The target is the protein component of bacterial ribonuclease P, the enzyme that trims the 5′ ends of precursor transfer RNAs.

Target sequence: MHATKDDIKATSRLTQQAAFDSLRKTKIRWVSKGFALQAMQATTPSEQLGFCIIASKKTAKSAVLRNRMRRRLRAVALEILPHHAKSGMDYMVVARKDAPTLGIEELRRDMVWCLKRLDLLKDVS

The site lies mainly along a target helix running from Glu105 to Arg117, where charged side chains surround the hydrophobic Val112 and Trp113. Beside it are Ile80 and His84 on another helix, a strand and loop from Trp30 to Lys33, and the C-terminal tail.

The binder is a nanobody of 121 residues, starting from this sequence: QVQLQESGGGLVQPGGSLRLSCAASGFTFSKYWMYWVRQAPEKGLEWVSVILPDGDIKFYADSVKGRFTVSRDNAKNTLYLQMNSLKPEDAAQYYCAKEDWSSPDPDAGVRGQGTQVTVSS

Structure prediction before any mutation:
């Protein structure tokens, strides 16, 4: 599995391959039609949310298609994760084959759902 | 036992409006995500909208966003769908559905008997 530097740069706290590999192997994971949402407790305390988007050649051989997957999932993550996801965690969004064809609102809905299932949805006070 | 009863369907001209209601009982309505889904002839179920328990977070299918508004009244255990600027492609049997814990896809959830929306000139 190969993540691009752009995927890794989506989080300022993911500085080394070992941290990235830990996120890949986490048990805190829920799968939806267009992506899997994965999480791990952040190793460095921060108010900033850390996340990355992964679209591998295993998922799609076309670079154009992987680029579309990443753009769509990044847009969803930037809207959903900072507003709705619990802090103290690093997140990984792993593209699945349906990511480029699902509606953007469906992807948004599904990301909030994944947060709920993982008990990572922020409380509303 | 979960019971959901949709109402408010009917015949409307293109560009017209309808308001659907869904009366819910047999569960703590205020705790669950509630969905609207629809099914046209020879089509599978299509997700239309979802509203979270507090009513502030809502999502809409791309095909209806900007035209439809979902709302809920937790004191009355009722879900609503305001449908404006209706198009012929909106004609379908409309169902409300209670979330299923295992999937965000409303195909997995309990739904009512539905109410028919017909759009014709």
């Amino acid at each position: 599995m190969h993540a691009t530097k752009d995927d890794i740069k989506a989080t300022s706290r993911l500085t080394q391959q070992a941290a990235f590999d830990s996120l890949r192997k986490t048990k805190i994971r829920w799968v939806s039609k267009g992506f899997a949402l994965q999480a791990m407790q952040a190793t460095t305390p921060s108010e900033q949310l850390g996340f990355c988007i992964i679209a591998s050649k295993k998922t799609a051989k076309s670079a154009v298609l992987r680029n579309r997957m990443r753009r769509r999932l990044r847009a969803v993550a930037l809207e959903i994760l900072p507003h709705h996801a619990k802090s103290g965690m690093d997140y990984m969004v792993v593209a699945r084959k349906d990511a480029p064809t699902l509606g953007i609102e469906e992807l948004r809905r599904d990301m909030v759902w994944c947060l709920k299932r993982l008990d990572l949805l922020k409380d509303v006070s | 036992q979960v019971q959901l009863q949709e109402s408010g369907g009917g015949l409307v001209q293109p560009g017209g409006s309808l308001r659907l209601s869904c009366a819910a009982s047999g569960f703590t309505f205020s705790k669950y995500w509630m969905y609207w889904v629809r099914q046209a002839p020879e089509k599978g179920l299509e997700w239309v909208s979802v509203i979270l328990p507090d009513g502030d977070i809502k999502f809409y299918a791309d095909s209806v966003k900007g035209r439809f508004t979902v709302s809920r009244d937790n004191a009355k255990n009722t879900l609503y769908l305001q449908m404006n600027s209706l198009k012929p492609e909106d004609a379908a049997q409309y169902y409300c559905a209670k979330e299923d814990w295992s999937s965000p896809d409303p195909d997995a959830g309990v739904r009512g008997q539905g109410t028919q929306v017909t759009v014709s000139s």

Residues are numbered sequentially along each chain, not by an antibody scheme. All structures and changes in binding described here are computed predictions, not measurements. Each trial makes one swap in the reference, which is the best binder design so far.

How would Trp33 to Val, in CDR1, change the interaction with the target?

Result: It is predicted to weaken it greatly. The tryptophan rests against the target's Val112, Trp113 and Lys116, and with valine the binder cannot be placed reliably. The short, branched side chain probably covers too little of this patch.

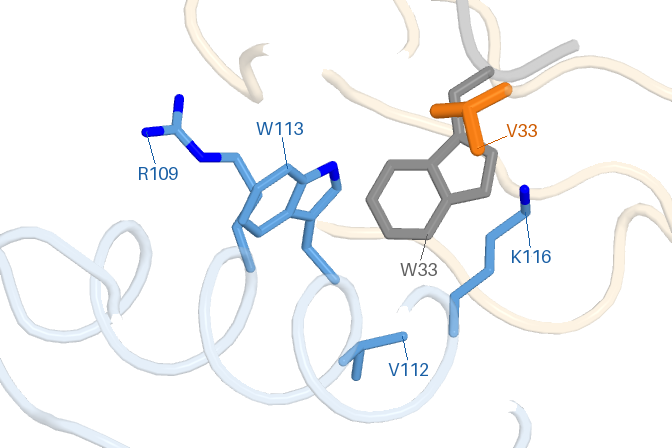
Trp33 to Val, with the old side chain in gray, the new one in orange, and target Arg109, Val112, Trp113 and Lys116 in blue. Here and below, any dashes link polar atoms that lie close in one sampled model; the description keeps to bonds found in a majority of the models.

Does Phe59 to Tyr, in CDR2, make this nanobody a weaker binder?

Result: Yes, a far weaker one in the prediction. Phenylalanine lies against the target's Arg108, Arg109 and Val112, while the tyrosine variant finds no dependable binding position. The added hydroxyl may be hard to accommodate there.

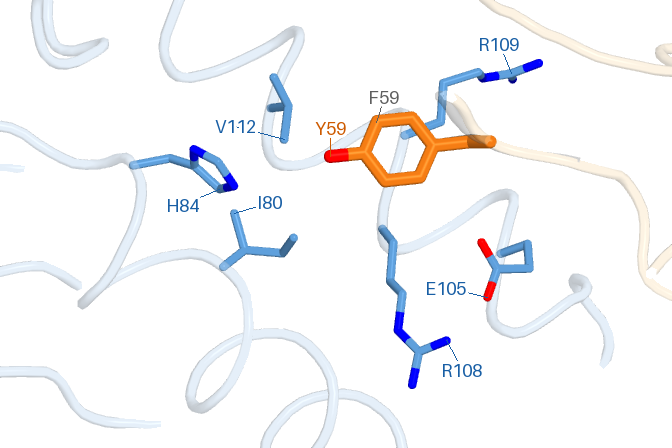
Phe59 to Tyr, laid onto the reference pose, with target Ile80, His84, Arg108, Arg109 and Val112.

If we swap Trp101 to Glu, in CDR3, does the binder hold onto the target any differently?

Result: Yes, it is predicted to hold on better, and this variant becomes the reference. Tryptophan packs against the target's Trp30 and Arg117. Glutamate gives up that packing but keeps the backbone hydrogen bond to Arg117, and binder Asp54 gains contact with target Val124. A negative charge plausibly suits the nearby arginine, although no salt bridge appears.

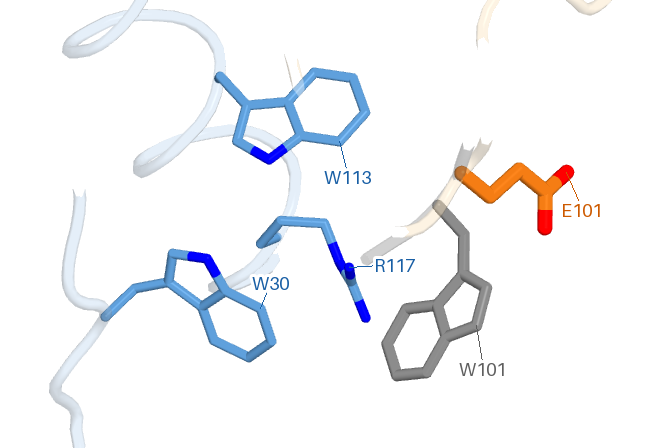
Trp101 to Glu, with target Trp30, Trp113 and Arg117.

Statement: Phe59 to Glu would impair recognition of the target. True?

Result: True, predicted recognition is severely impaired. In the new reference this CDR2 ring touches target Ile80 as well as Arg108, Arg109 and Val112, and glutamate leaves no trustworthy complex. Despite the neighboring arginines, the position seems to need a nonpolar surface more than an opposite charge.

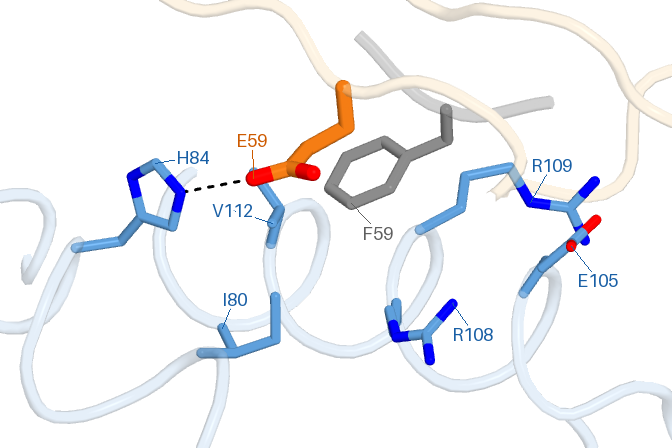
Phe59 to Glu, with target Ile80, His84, Arg108, Arg109 and Val112.

How would Leu52 to Val, in CDR2, change the interaction?

Result: It is expected to weaken it. Leucine only grazes the target's Val112, and valine makes no lasting contact. Binder Asp54 also loses target Val124, so the longer side chain may help position its loop.

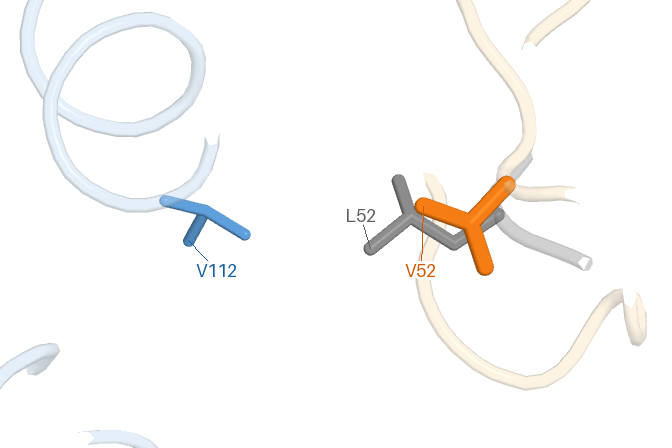
Leu52 to Val, with target Val112.

Might Phe59 to His leave the nanobody a weaker binder?

Result: Yes, its computed binding is far weaker. The CDR2 packing against target Ile80, Arg108, Arg109 and Val112 gives way to an uncertain placement of the binder. Histidine is smaller and more polar, which suggests that an aromatic ring alone is not enough.

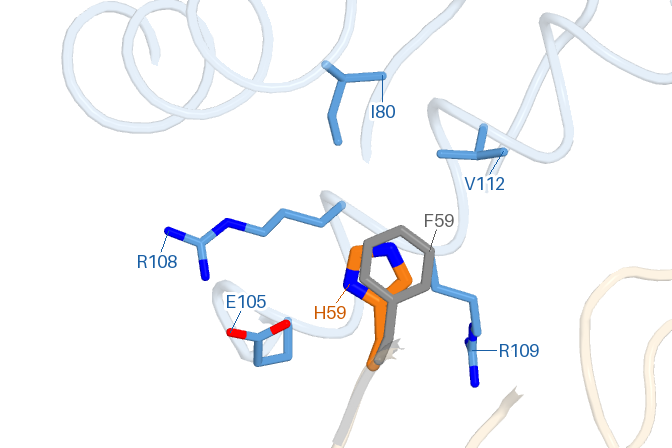
Phe59 to His, with target Ile80, Arg108, Arg109 and Val112.

With Ser102 to Thr, in CDR3, does the binder hold on any differently?

Result: Not really; the predicted hold is about the same, and the reference keeps serine. Either residue just brushes the target's Trp113, so the extra methyl group appears to have little to do.

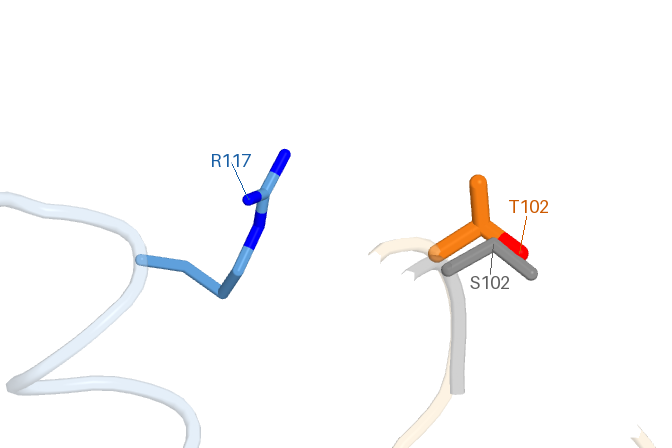
Ser102 to Thr, with target Arg117.

Statement: Phe59 to Tyr, now alongside Glu101, would impair recognition. True?

Result: True, modelled recognition is impaired. Tyrosine keeps the contacts with target Arg108, Arg109 and Val112 but loses Ile80, and binder Asp54 slips off target Val124. The hydroxyl may shift how CDR2 sits.

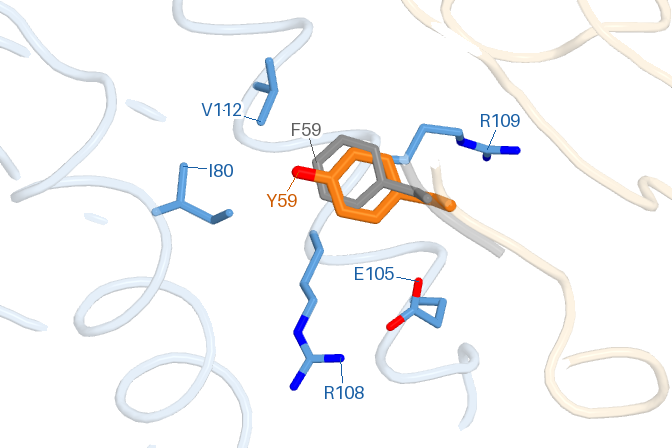
Phe59 to Tyr, with target Ile80, Glu105, Arg108, Arg109 and Val112.

What would Asp54 to His, in CDR2, do to the interaction?

Result: It is predicted to strengthen it, and His54 joins Glu101 in the reference. Aspartate touches the target's Val124, whereas histidine reaches both Val124 and the terminal Ser125. A broader, largely uncharged side chain may fit the end of the target's chain better.

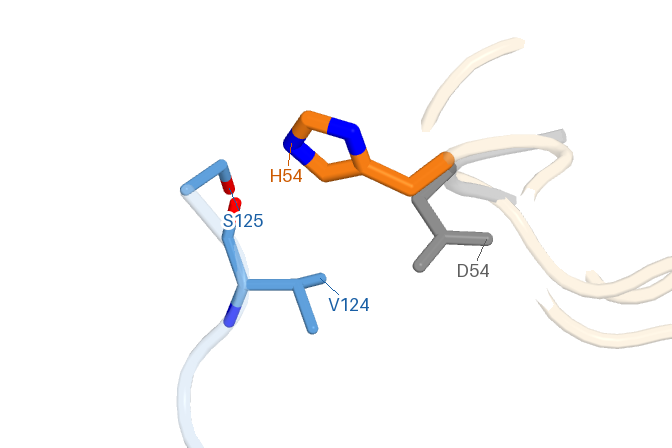
Asp54 to His, with target Val124 and Ser125.

Is the nanobody a weaker binder after His54 to Phe?

Result: Yes, it is predicted to be weaker. Histidine's packing against target Val124 and Ser125 shrinks to a glancing contact with Val124, and binder Tyr60 loses a backbone hydrogen bond to target Glu105. The tail may prefer a compact, polar ring to a purely hydrophobic one.

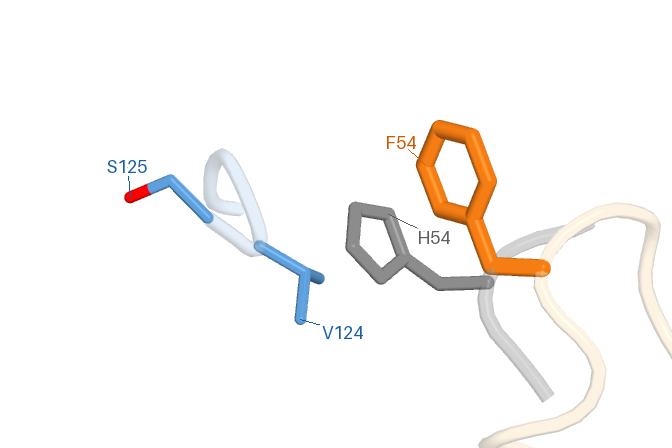
His54 to Phe, with target Val124 and Ser125.

If we swap Trp33 to Met, in CDR1, does the binder's hold change?

Result: Yes, the modelled hold improves, and Met33 is carried into the reference. Methionine keeps tryptophan's contacts with target Trp113 and Lys116 and gives up Val112, which binder Leu52 now packs against. Binder Lys31 gains a backbone hydrogen bond to target Lys116, and binder Tyr35 meets target Arg109. Longer than valine and more flexible than tryptophan, methionine may cover the patch while letting its neighbors settle closer. The bond from binder Tyr60 to target Glu105 is lost here too, so it seems dispensable.

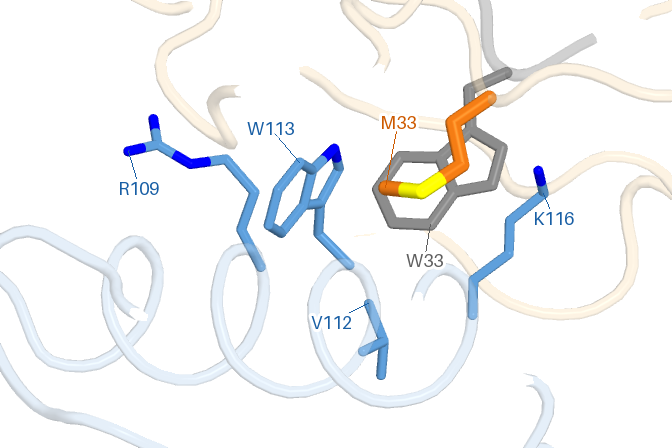
Trp33 to Met, with target Arg109, Val112, Trp113 and Lys116.

Statement: Glu99 to Trp, in CDR3, would impair recognition. True?

Result: True, recognition is predicted to suffer greatly. Glutamate lies against the target's Trp113 and Lys116 and forms a salt bridge with that lysine. Tryptophan yields no reliable complex, probably because it removes the charge pair and adds bulk.

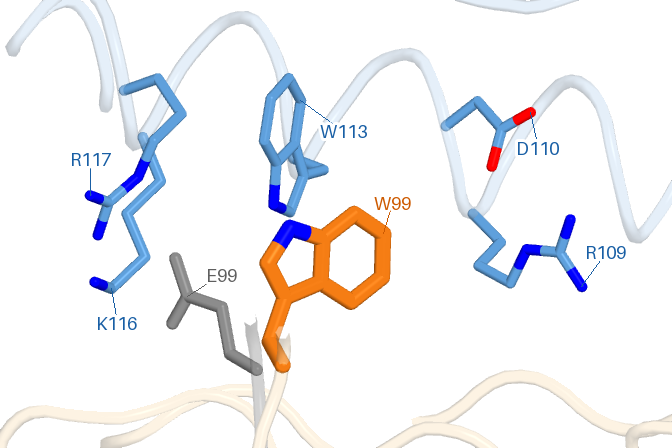
Glu99 to Trp, laid onto the reference pose, with target Arg109, Asp110, Trp113, Lys116 and Arg117.

How would Pro104 to Arg, in CDR3, change the interaction?

Result: It is expected to weaken it sharply. Proline nestles against the target's Ser32, Asp110 and Trp113, and with arginine the binder has no convincing position. A long, charged side chain may not fit, and the loop may depend on proline's rigidity.

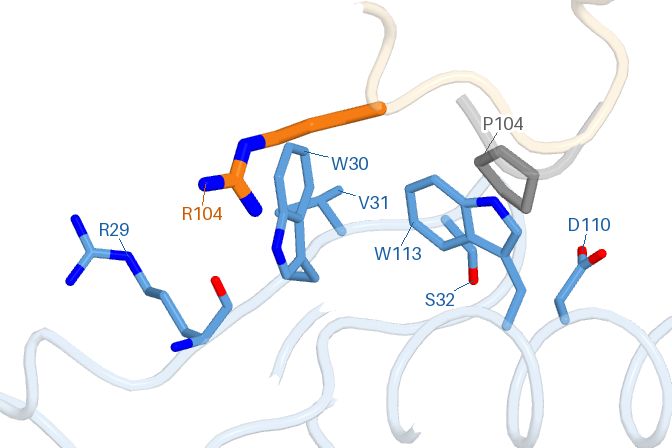
Pro104 to Arg, laid onto the reference pose, with target Trp30, Val31, Ser32, Asp110 and Trp113.

With Met33 and His54 now in place, does Phe59 to Tyr make a weaker binder?

Result: Yes, a much weaker one by prediction. Tyrosine keeps target Ile80, Arg108 and Val112 and adds a hydrogen bond to His84, but it loses Arg109. Binder Leu52 and Asp56 gain target Leu121 and Val124, respectively. Meanwhile binder Trp47 leaves target Glu106, binder Asp105 no longer packs against target Lys33, and binder Lys65 loses its salt bridge to target Glu105. The nanobody seems to shift toward the tail at a cost that the new contacts do not repay.

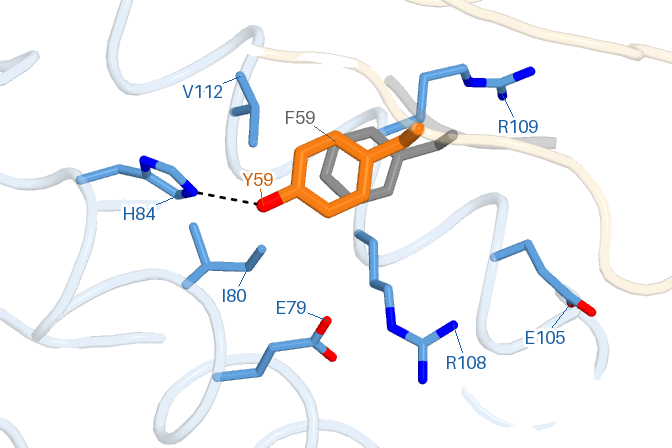
Phe59 to Tyr, with target Ile80, His84, Glu105, Arg108, Arg109 and Val112.

If we swap Asp100 to Val, in CDR3, does the binder hold on any differently?

Result: Yes, its predicted hold loosens. Aspartate makes a backbone hydrogen bond to the target's Trp113, which valine merely skims. Binder Glu101 gains a salt bridge to target Arg117, but that does not rescue the variant. The branched valine may alter the loop's shape.

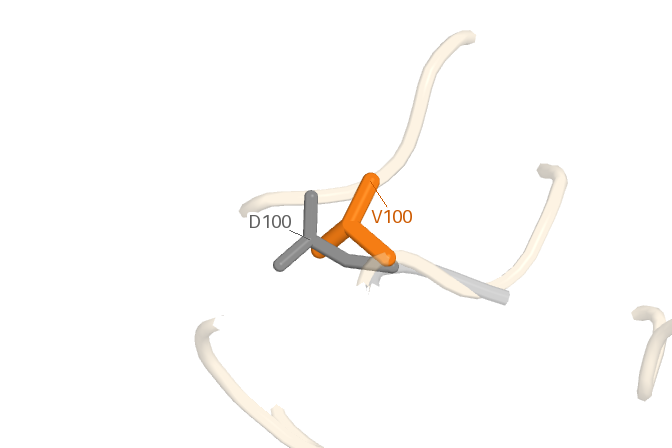
Asp100 to Val, with no target residue near enough to be drawn.

Statement: Tyr35 to Trp, in CDR1, would impair recognition. True?

Result: True, computed recognition is far poorer. Both rings touch the target's Arg109, and new hydrogen bonds link binder Trp47 to target Glu106 and binder Glu99 to target Trp113. However, binder Val50 loses target Arg109, binder Pro104 loses target Asp110, and the backbone bond from binder Asp100 to target Trp113 disappears. The larger ring probably disturbs the packing around it.

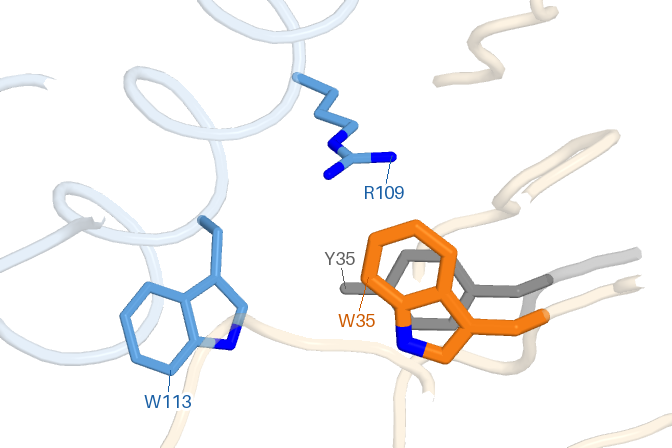
Tyr35 to Trp, with target Arg109 and Trp113.

What would Glu101 to Tyr, in CDR3, do to the interaction?

Result: It is predicted to weaken it greatly. Glutamate rests against the target's Arg117, and tyrosine reaches Trp30 as well. Yet binder Pro104, Asp105 and Pro106 lose their packing against target Ser32, Lys33 and Arg109, respectively. The ring may gain its contact by displacing the rest of the loop.

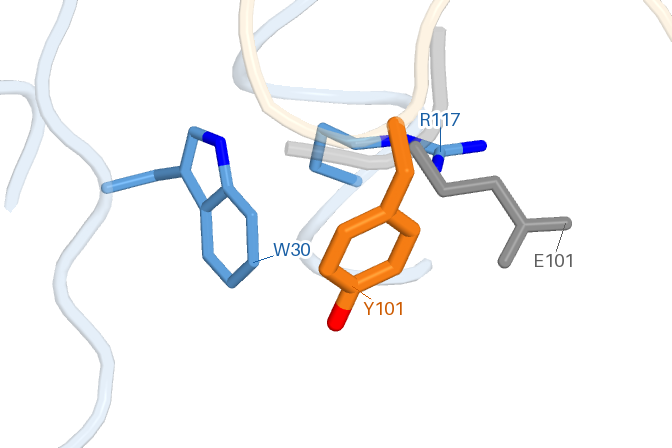
Glu101 to Tyr, with target Trp30 and Arg117.

Does Asp100 to Met, in CDR3, make the nanobody a weaker binder?

Result: Yes, its predicted binding is weaker. The backbone hydrogen bond to target Trp113 survives, while binder Pro106 loses target Arg109. The contacts at position 100 do not explain the drop. Since valine also falls short, aspartate may help shape the loop.

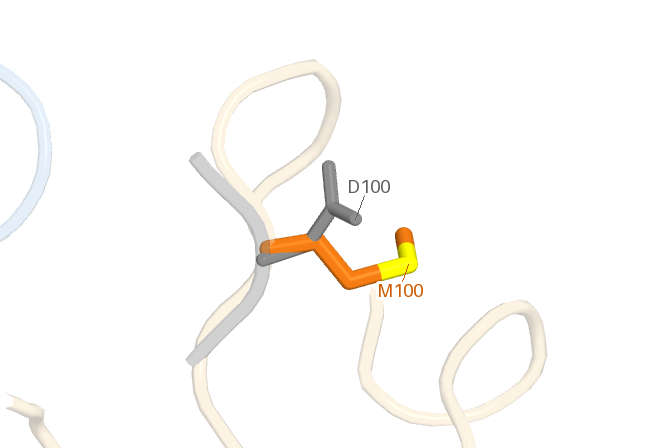
Asp100 to Met, with no target residue close enough to appear.

The best design overall carries Trp33 to Met, Asp54 to His and Trp101 to Glu. It is predicted to bind far better than the start, with moderate confidence in the modelled interface.

Final sequence: QVQLQESGGGLVQPGGSLRLSCAASGFTFSKYMMYWVRQAPEKGLEWVSVILPHGDIKFYADSVKGRFTVSRDNAKNTLYLQMNSLKPEDAAQYYCAKEDESSPDPDAGVRGQGTQVTVSS

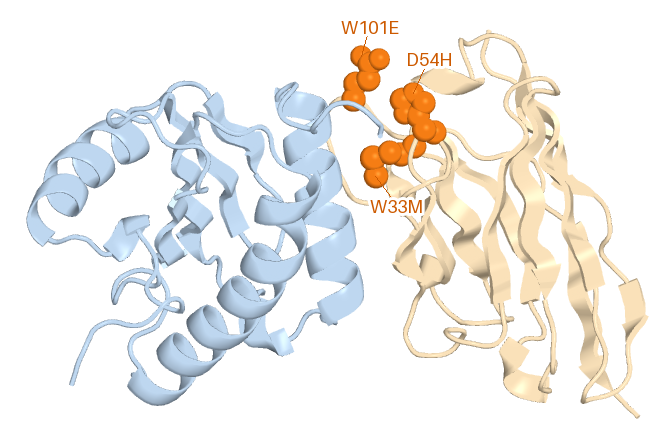
The whole final complex, with the target in pale blue, the binder in pale orange, and the side chains that differ from the start as orange spheres.

The predictions favor a binder that closely covers the target helix from Glu105 to Arg117. Binder position 59 wants phenylalanine against target Ile80, Arg108, Arg109 and Val112. Binder Tyr35, Trp47, Val50 and Pro106 also gather around target Arg109. At position 33, flexible methionine suits target Trp113 and Lys116 better than tryptophan and much better than valine, with binder Leu52 covering Val112.

Around this core, the predictions favor acidic residues in CDR3: Glu99 paired with target Lys116, Glu101 beside target Arg117, and Asp100 between them. They also favor proline at binder position 104 and histidine at 54, facing the target's tail. Salt bridges from binder Lys65 to target Glu105 and from binder Asp105 to target Lys33 are present, though no trial tests them directly.

The swaps to avoid, on these predictions, are polar replacements for binder Phe59, even tyrosine, along with valine at 33 or 52, hydrophobic residues at 54 or 100, and bulkier side chains at 35, 99, 101 or 104. An added hydrogen bond or ring contact appears to be worth little when it costs the packing along the helix.